The starting design is a nanobody of 113 residues, set against a stretch of helix and strand on an ABM domain-containing protein from Bacteroidota. Its CDR2 loop lies against the helix, while CDR1 and CDR3 meet the strand. All structures and binding outcomes here are computed, not measured, and may be mistaken.

Target sequence: MKPATAFPLLLAGALLAYSCSRPAGKAPAAAPQNMMIRLSEIEIEPRYLAEYTAILREESASSVRLEPGVISIYPMQQQAAPQQIRILEIYASQEAYQAHLKTPHFQKYKTSTLPMVKALRLIDMQAIDPATMPALFRKLQR

Starting nanobody: DVQLQASGGGSVQAGGSLRLSCVASQNITSFVLLGWYRQVPGSQRERVALIYGDLIAYAGSVEGRFTISRDNAKNSIYLQMNNLKPEDSAVYYCRASSQRDYWGQGTQVTVSS

Computed backbone of the complex, before any changes:
């Protein structure tokens, strides 16, 4: 007899319980293992702040609208130091990120804004609770 | 853990040239931003030149006189400084950024009139 019979039965039981049909209104599929999550930290020369934020607003909106693989480009600024920009970037995959870099709207953003940039860091992030992420954004839908 | 070693500073007369070098302890293609900054005592470091992918930007005060470049095979970043002016006198720092910022130790440039 295989010593793991109790473990396979427990795993099979857990899988069967999880595979039970859910009520109407199924939760969206989670895909956290493939997502690329990044926090961009950008410092902008203060005299360019208004121009930069206008360009960033256009770029973030275009990227989310035009690229199915761009889940989030969510720009933020510190209230007390608005030249300190933070962008929450979420891509469906590394391939989606590479495709994003090649788009005309991203290239235009990069070229137009580089003279305005004082400093830039790209910080790879890991979701602590990826299962809740779809529910957060759905709360903004009407 | 990344180390950046800056060199090439020195004293020159106005109108002279210097070439700064910065050698990284790892492959510089892993960085998103490479640059040179300078600082005079009592001031914040100011941006002199940046490389972001295939794009380059300069501070207005150095445009046309300074050239930033890289040599990936030597893990090195350079700043060619021509037609130097007394106001270019500063400590020059190289910087490499990806998830973290790394700074060179600085190299002094002194331009006498």

Numbering runs sequentially along each chain rather than by an antibody scheme, and every residue named above 105 is the target's. The binder's V32 and L33 rest on target L122 and L120, while its Y52, L55 and A57 cover K110, T111 and L114. Framework residues Y37 and R47 hydrogen-bond to the target's backbone, and S98, Q99 and D101 follow the strand from R121 to D124.

What happens with S30G and V32D? The binder's S30 has no lasting target contact, and V32 rests on L122. The variant is a far poorer predicted binder than the start, and cannot be placed reliably on the target. A carboxylate beside a leucine is a plausible cause, though this trial cannot separate the edits.

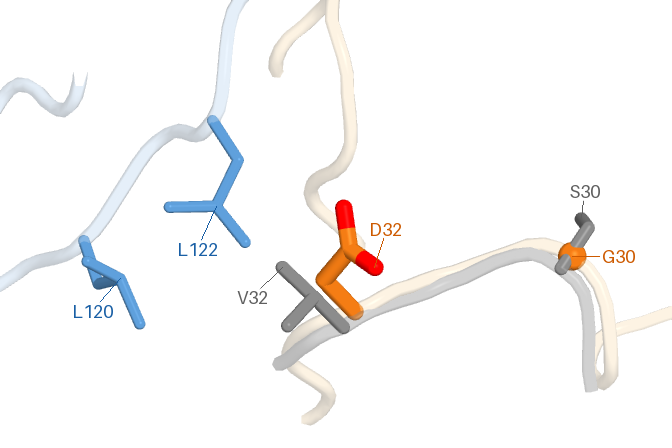
V32D and S30G with target L120 and L122, showing old side chains in gray, new ones in orange and target residues in blue. In every panel, a dashed line is a polar contact in that particular model; some don't hold up in repeat predictions, and the text doesn't count them.

How do S30G, I56T and Q99S fare together? S30 is free of the target, I56 grazes L114, and Q99 contacts I123 and hydrogen-bonds to R121 and D124. This is a better predicted binder, so all three edits enter the running best. G30 and T56 behave like their predecessors, while S99 keeps R121 and I123 but loses D124. The contacts don't explain the gain.

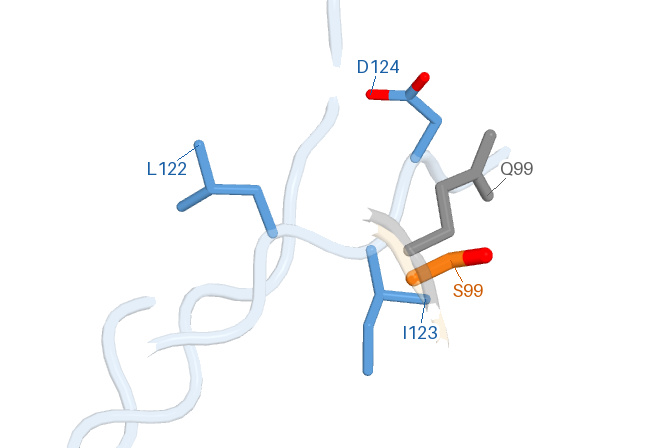
Q99S with target L122, I123 and D124.

What does Y52E do alone? The tyrosine lies against target K110, L114 and L120. The edit gives a better predicted binder and is carried forward. E52 gives up L120 but forms a salt bridge with K110, a likely source of the gain. Elsewhere, binder V32 reaches L120 and A57 reaches P115, while L55 leaves L114, S99 loses its bond to R121, and R95 comes near that target arginine.

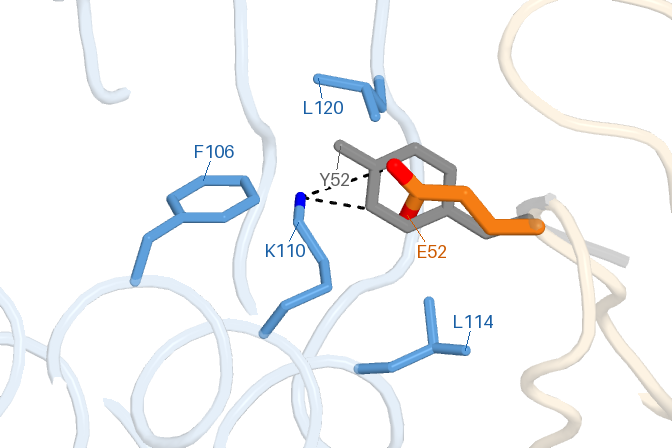
Y52E with target F106, K110, L114 and L120.

What about L33N with S98D? L33 sits on target A119 and L120, and S98 pairs backbone to backbone with L122. The result is a far poorer predicted binder with no dependable placement. Both edits bring strongly polar groups toward the strand's leucines, so either could be responsible.

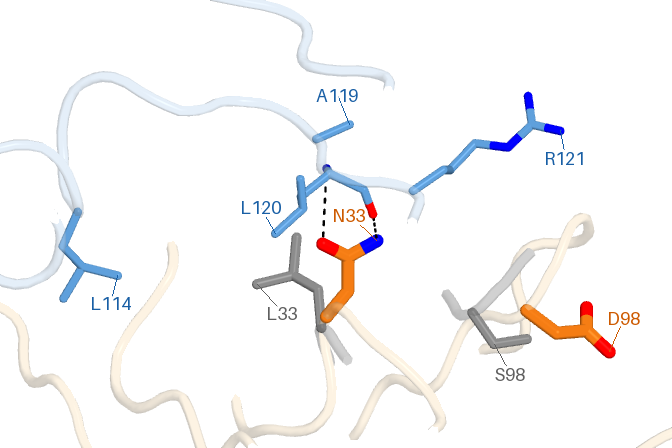
L33N and S98D with target L114, A119, L120 and R121.

Does R95L make a difference? The binder's R95 lies near target R121, positive beside positive. With leucine there, the design is a far poorer predicted binder. L95 makes no stable target contact, and removing a like-charge pairing doesn't explain the drop. The arginine may help support the nanobody's own loop structure.

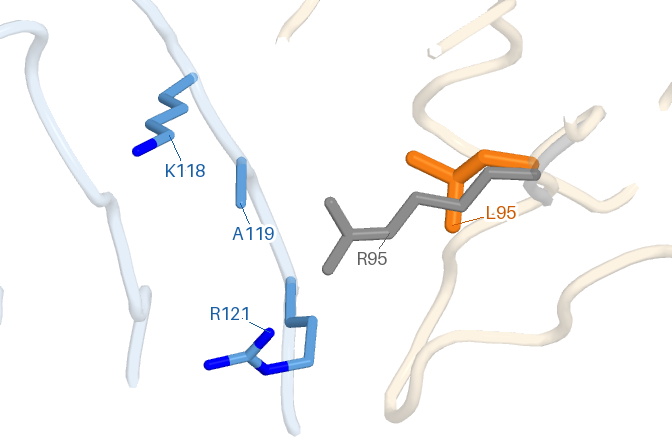
R95L with target K118, A119 and R121.

What comes of L33W and E52I? L33 covers A119 and L120, while E52 touches L114 and bridges to K110. A far poorer predicted binder emerges, its position on the target uncertain. Tryptophan may be too bulky for the leucine's space, and isoleucine offers no polar tip near the lysine.

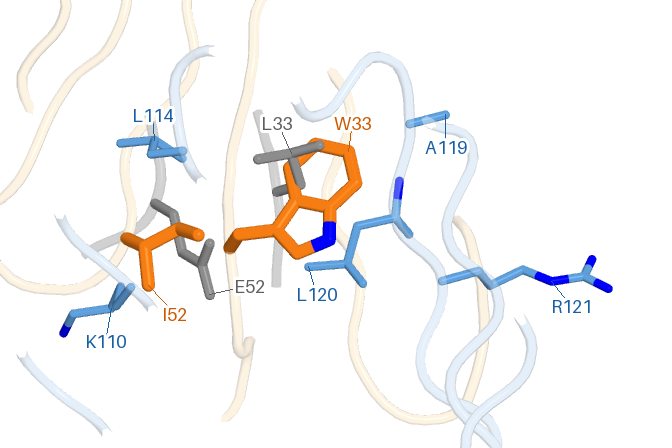
E52I and L33W with target K110, L114, A119, L120 and R121.

How does V32D behave alongside R100S? V32 now contacts both L120 and L122, and R100 only brushes R121. This pair makes a far poorer predicted binder. D32 keeps L122 but loses L120, and S100 has no regular contact. Binder contacts with L114 and I123 also go, despite new ones with K118 and the L122 backbone. Both trials containing D32 suggest that these leucines prefer a nonpolar neighbor, although neither isolates it.

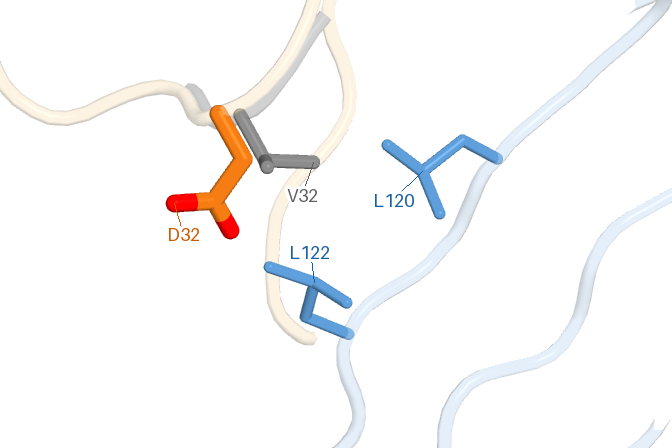
V32D with target L120 and L122.

Where do L50D, L55A and D101E lead? L50 rests on target V117, L55 lies along K110, and D101 forms a salt bridge with R121. They yield a far poorer predicted binder that finds no convincing fit. Losing two leucines probably strips away hydrophobic contact, and the longer glutamate could also disturb the bridge.

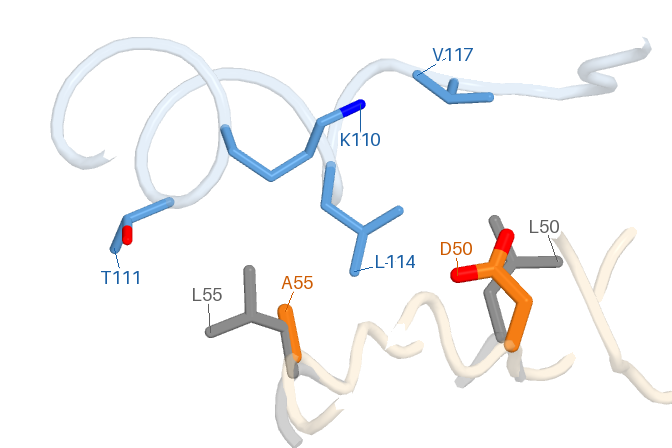
L55A and L50D, laid onto the earlier design's pose, with target K110, T111, L114 and V117.

And if D101E comes with L55Q and A57Q? Besides D101 at R121 and L55 at K110, this involves A57, which sits against L114 and P115. The design is a far poorer predicted binder, with an unresolved binding position. Glutamine may be too large and polar for the alanine's spot, but D101E is common to this trial and the previous one and remains a suspect.

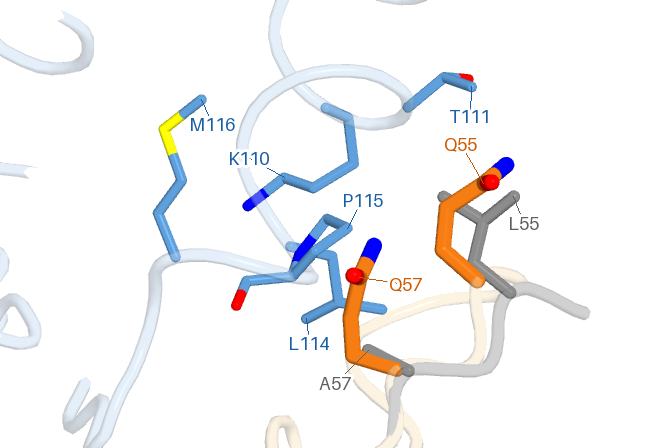
L55Q and A57Q, laid onto the earlier design's pose, with target K110, T111, L114, P115 and M116.

What follows from E52R and S99Q? E52 has its K110 bridge and L114 contact, and S99 touches I123. Together they make a better predicted binder, which becomes the running best. R52 spans K110, L114 and L120, and the restored Q99 hydrogen-bonds to D124 and its backbone. The salt bridge is evidently dispensable here. Arginine's long hydrocarbon stem and the recovered bonds may compensate, though neither edit can claim the gain alone.

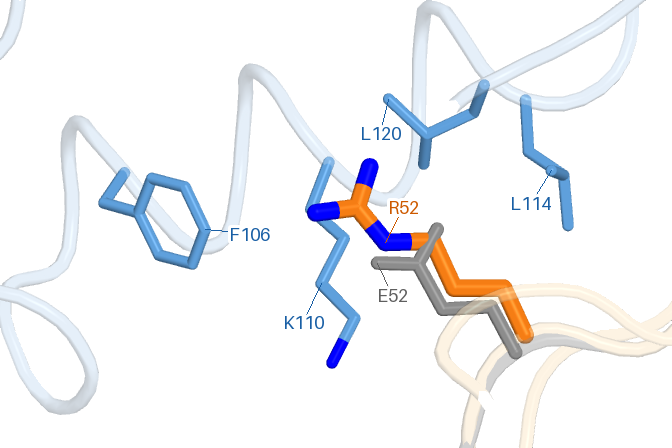
E52R with target F106, K110, L114 and L120.

What is the effect of A57W, Q99V and R100Y? A57 meets L114 and P115, Q99 holds I123 and D124, and R100 skims R121. This variant is a far poorer predicted binder, and no trustworthy complex appears. Tryptophan could crowd the helix, and valine cannot make glutamine's side-chain hydrogen bonds.

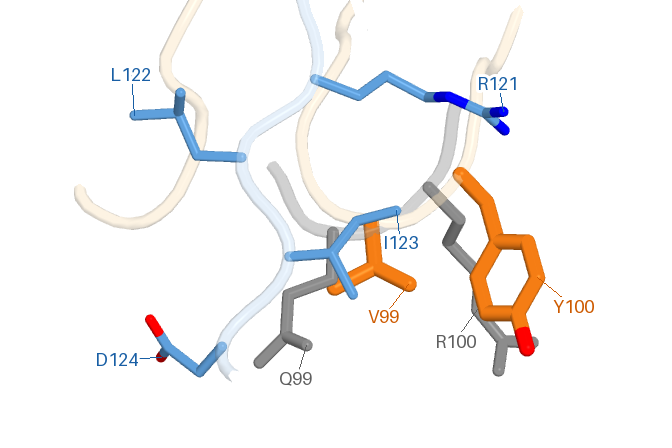
Q99V and R100Y with target R121, L122, I123 and D124.

How about L55I, Q99S and R100G? L55 lies on K110 and T111, Q99 engages I123 and D124, and R100 is at the edge of R121. The combination is a far poorer predicted binder. I55 trades T111 for L114, S99 bonds to R121 and L122 instead, and G100 still brushes R121. Binder S97 gains a bond to L120, but the D101 salt bridge disappears. Since Q99S earlier accompanied a gain, the lost bridge or a more flexible loop may matter more.

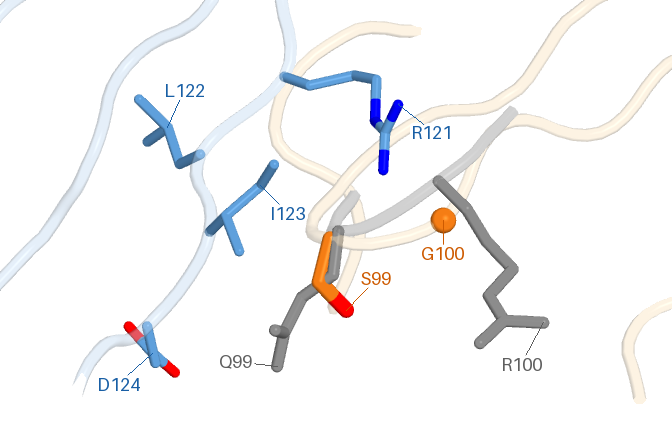
Q99S and R100G with target R121, L122, I123 and D124.

What changes with L33S and T56V? L33 covers A119 and L120, whereas T56 hardly reaches L114. The outcome is a far poorer predicted binder without a credible docked position. Shrinking L33 seems the likelier cause, since it removes a hydrophobic contact and valine is close to threonine in shape.

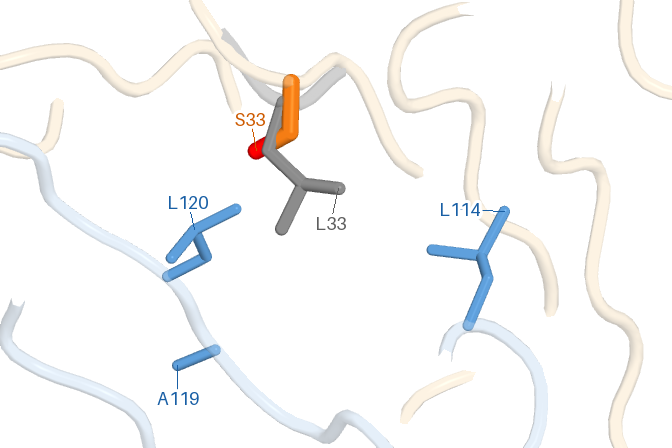
L33S, laid onto the earlier design's pose, with target L114, A119 and L120.

How does the design respond to L50M, S97I and S98D? L50 now lightly touches L114 and V117, S97 grazes L120 and R121, and S98 pairs with the L122 backbone. It becomes a far poorer predicted binder and cannot be positioned with confidence. Added bulk and charge could upset the strand pairing, though the methionine may contribute.

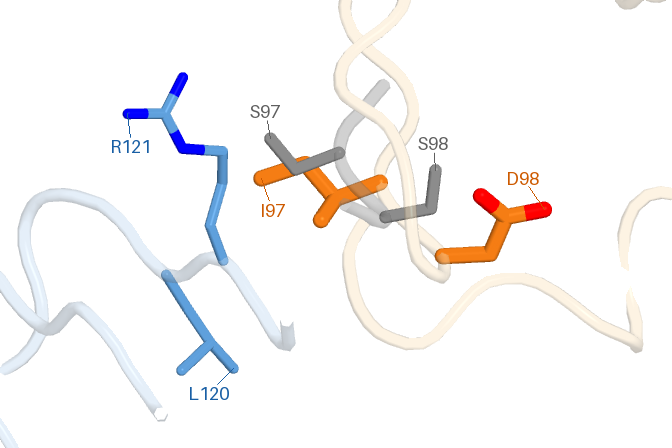
S97I and S98D with target L120 and R121.

What do L55D and S98W bring? L55 contacts K110 and T111, and S98 has its backbone link to L122. They produce a far poorer predicted binder. D55 gains a salt bridge with K110 and a hydrogen bond to T111, and W98 pairs with both L120 and L122. But the nanobody shifts, taking V32 off both leucines and L33 off A119. The new bonds apparently cannot make up for that lost packing.

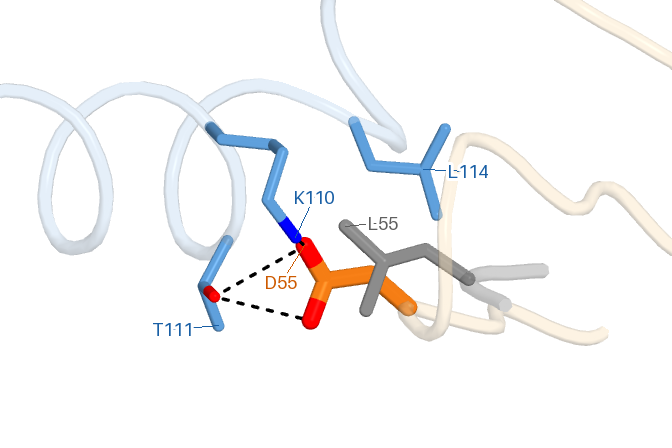
L55D with target K110, T111 and L114.

What happens when R52Y joins S98G? R52 spans K110, L114 and L120, and S98 pairs with L122. This is a far poorer predicted binder, although both new residues keep those contacts. Binder L55 gains L114, while A57 loses P115 and Q99 loses I123. Glycine may loosen CDR3, or tyrosine may seat less well than arginine, but the contacts don't settle it.

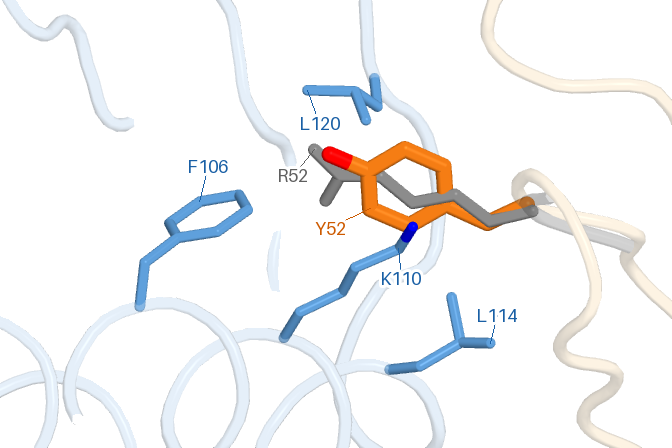
R52Y with target F106, K110, L114 and L120.

The overall best comes from the E52R and S99Q trial. It differs from the start by S30G, Y52R and I56T, and is a far better predicted binder with a confidently modelled interface.

Final nanobody: DVQLQASGGGSVQAGGSLRLSCVASQNITGFVLLGWYRQVPGSQRERVALIRGDLTAYAGSVEGRFTISRDNAKNSIYLQMNNLKPEDSAVYYCRASSQRDYWGQGTQVTVSS

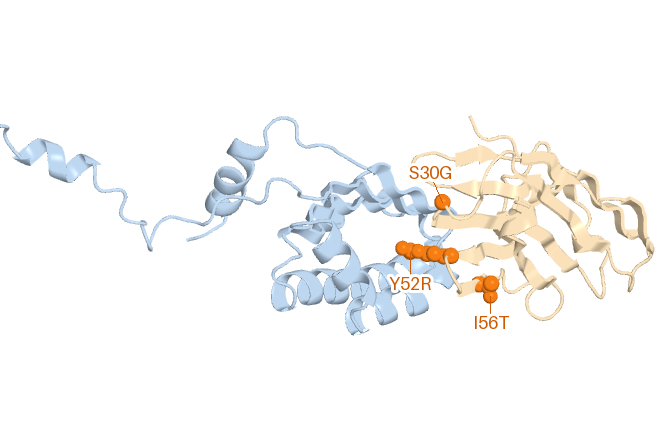
The whole final complex, with the target in pale blue, the binder in pale orange and side chains that differ from the start as orange spheres.

For this target, the predictions favor modest hydrophobic side chains at binder positions 32 and 33, covering target A119, L120 and L122. Along the helix, they favor leucine at 55, a small alanine at 57, and a long, polar-tipped residue at 52. Glutamate improves on tyrosine there, and arginine features in the best design.

Along the strand, they favor S98 pairing with the L122 backbone, Q99 bonding to D124, and D101 bridging to R121, with framework Y37 and R47 holding the nearby target backbone. R95 is worth keeping despite its like-charged neighbor. Most edits come in groups, so individual preferences remain tentative, but the predictions argue against polar replacements at 32 and 33, tryptophan at 33, 57 or 98, and new salt bridges that cost hydrophobic packing across the interface.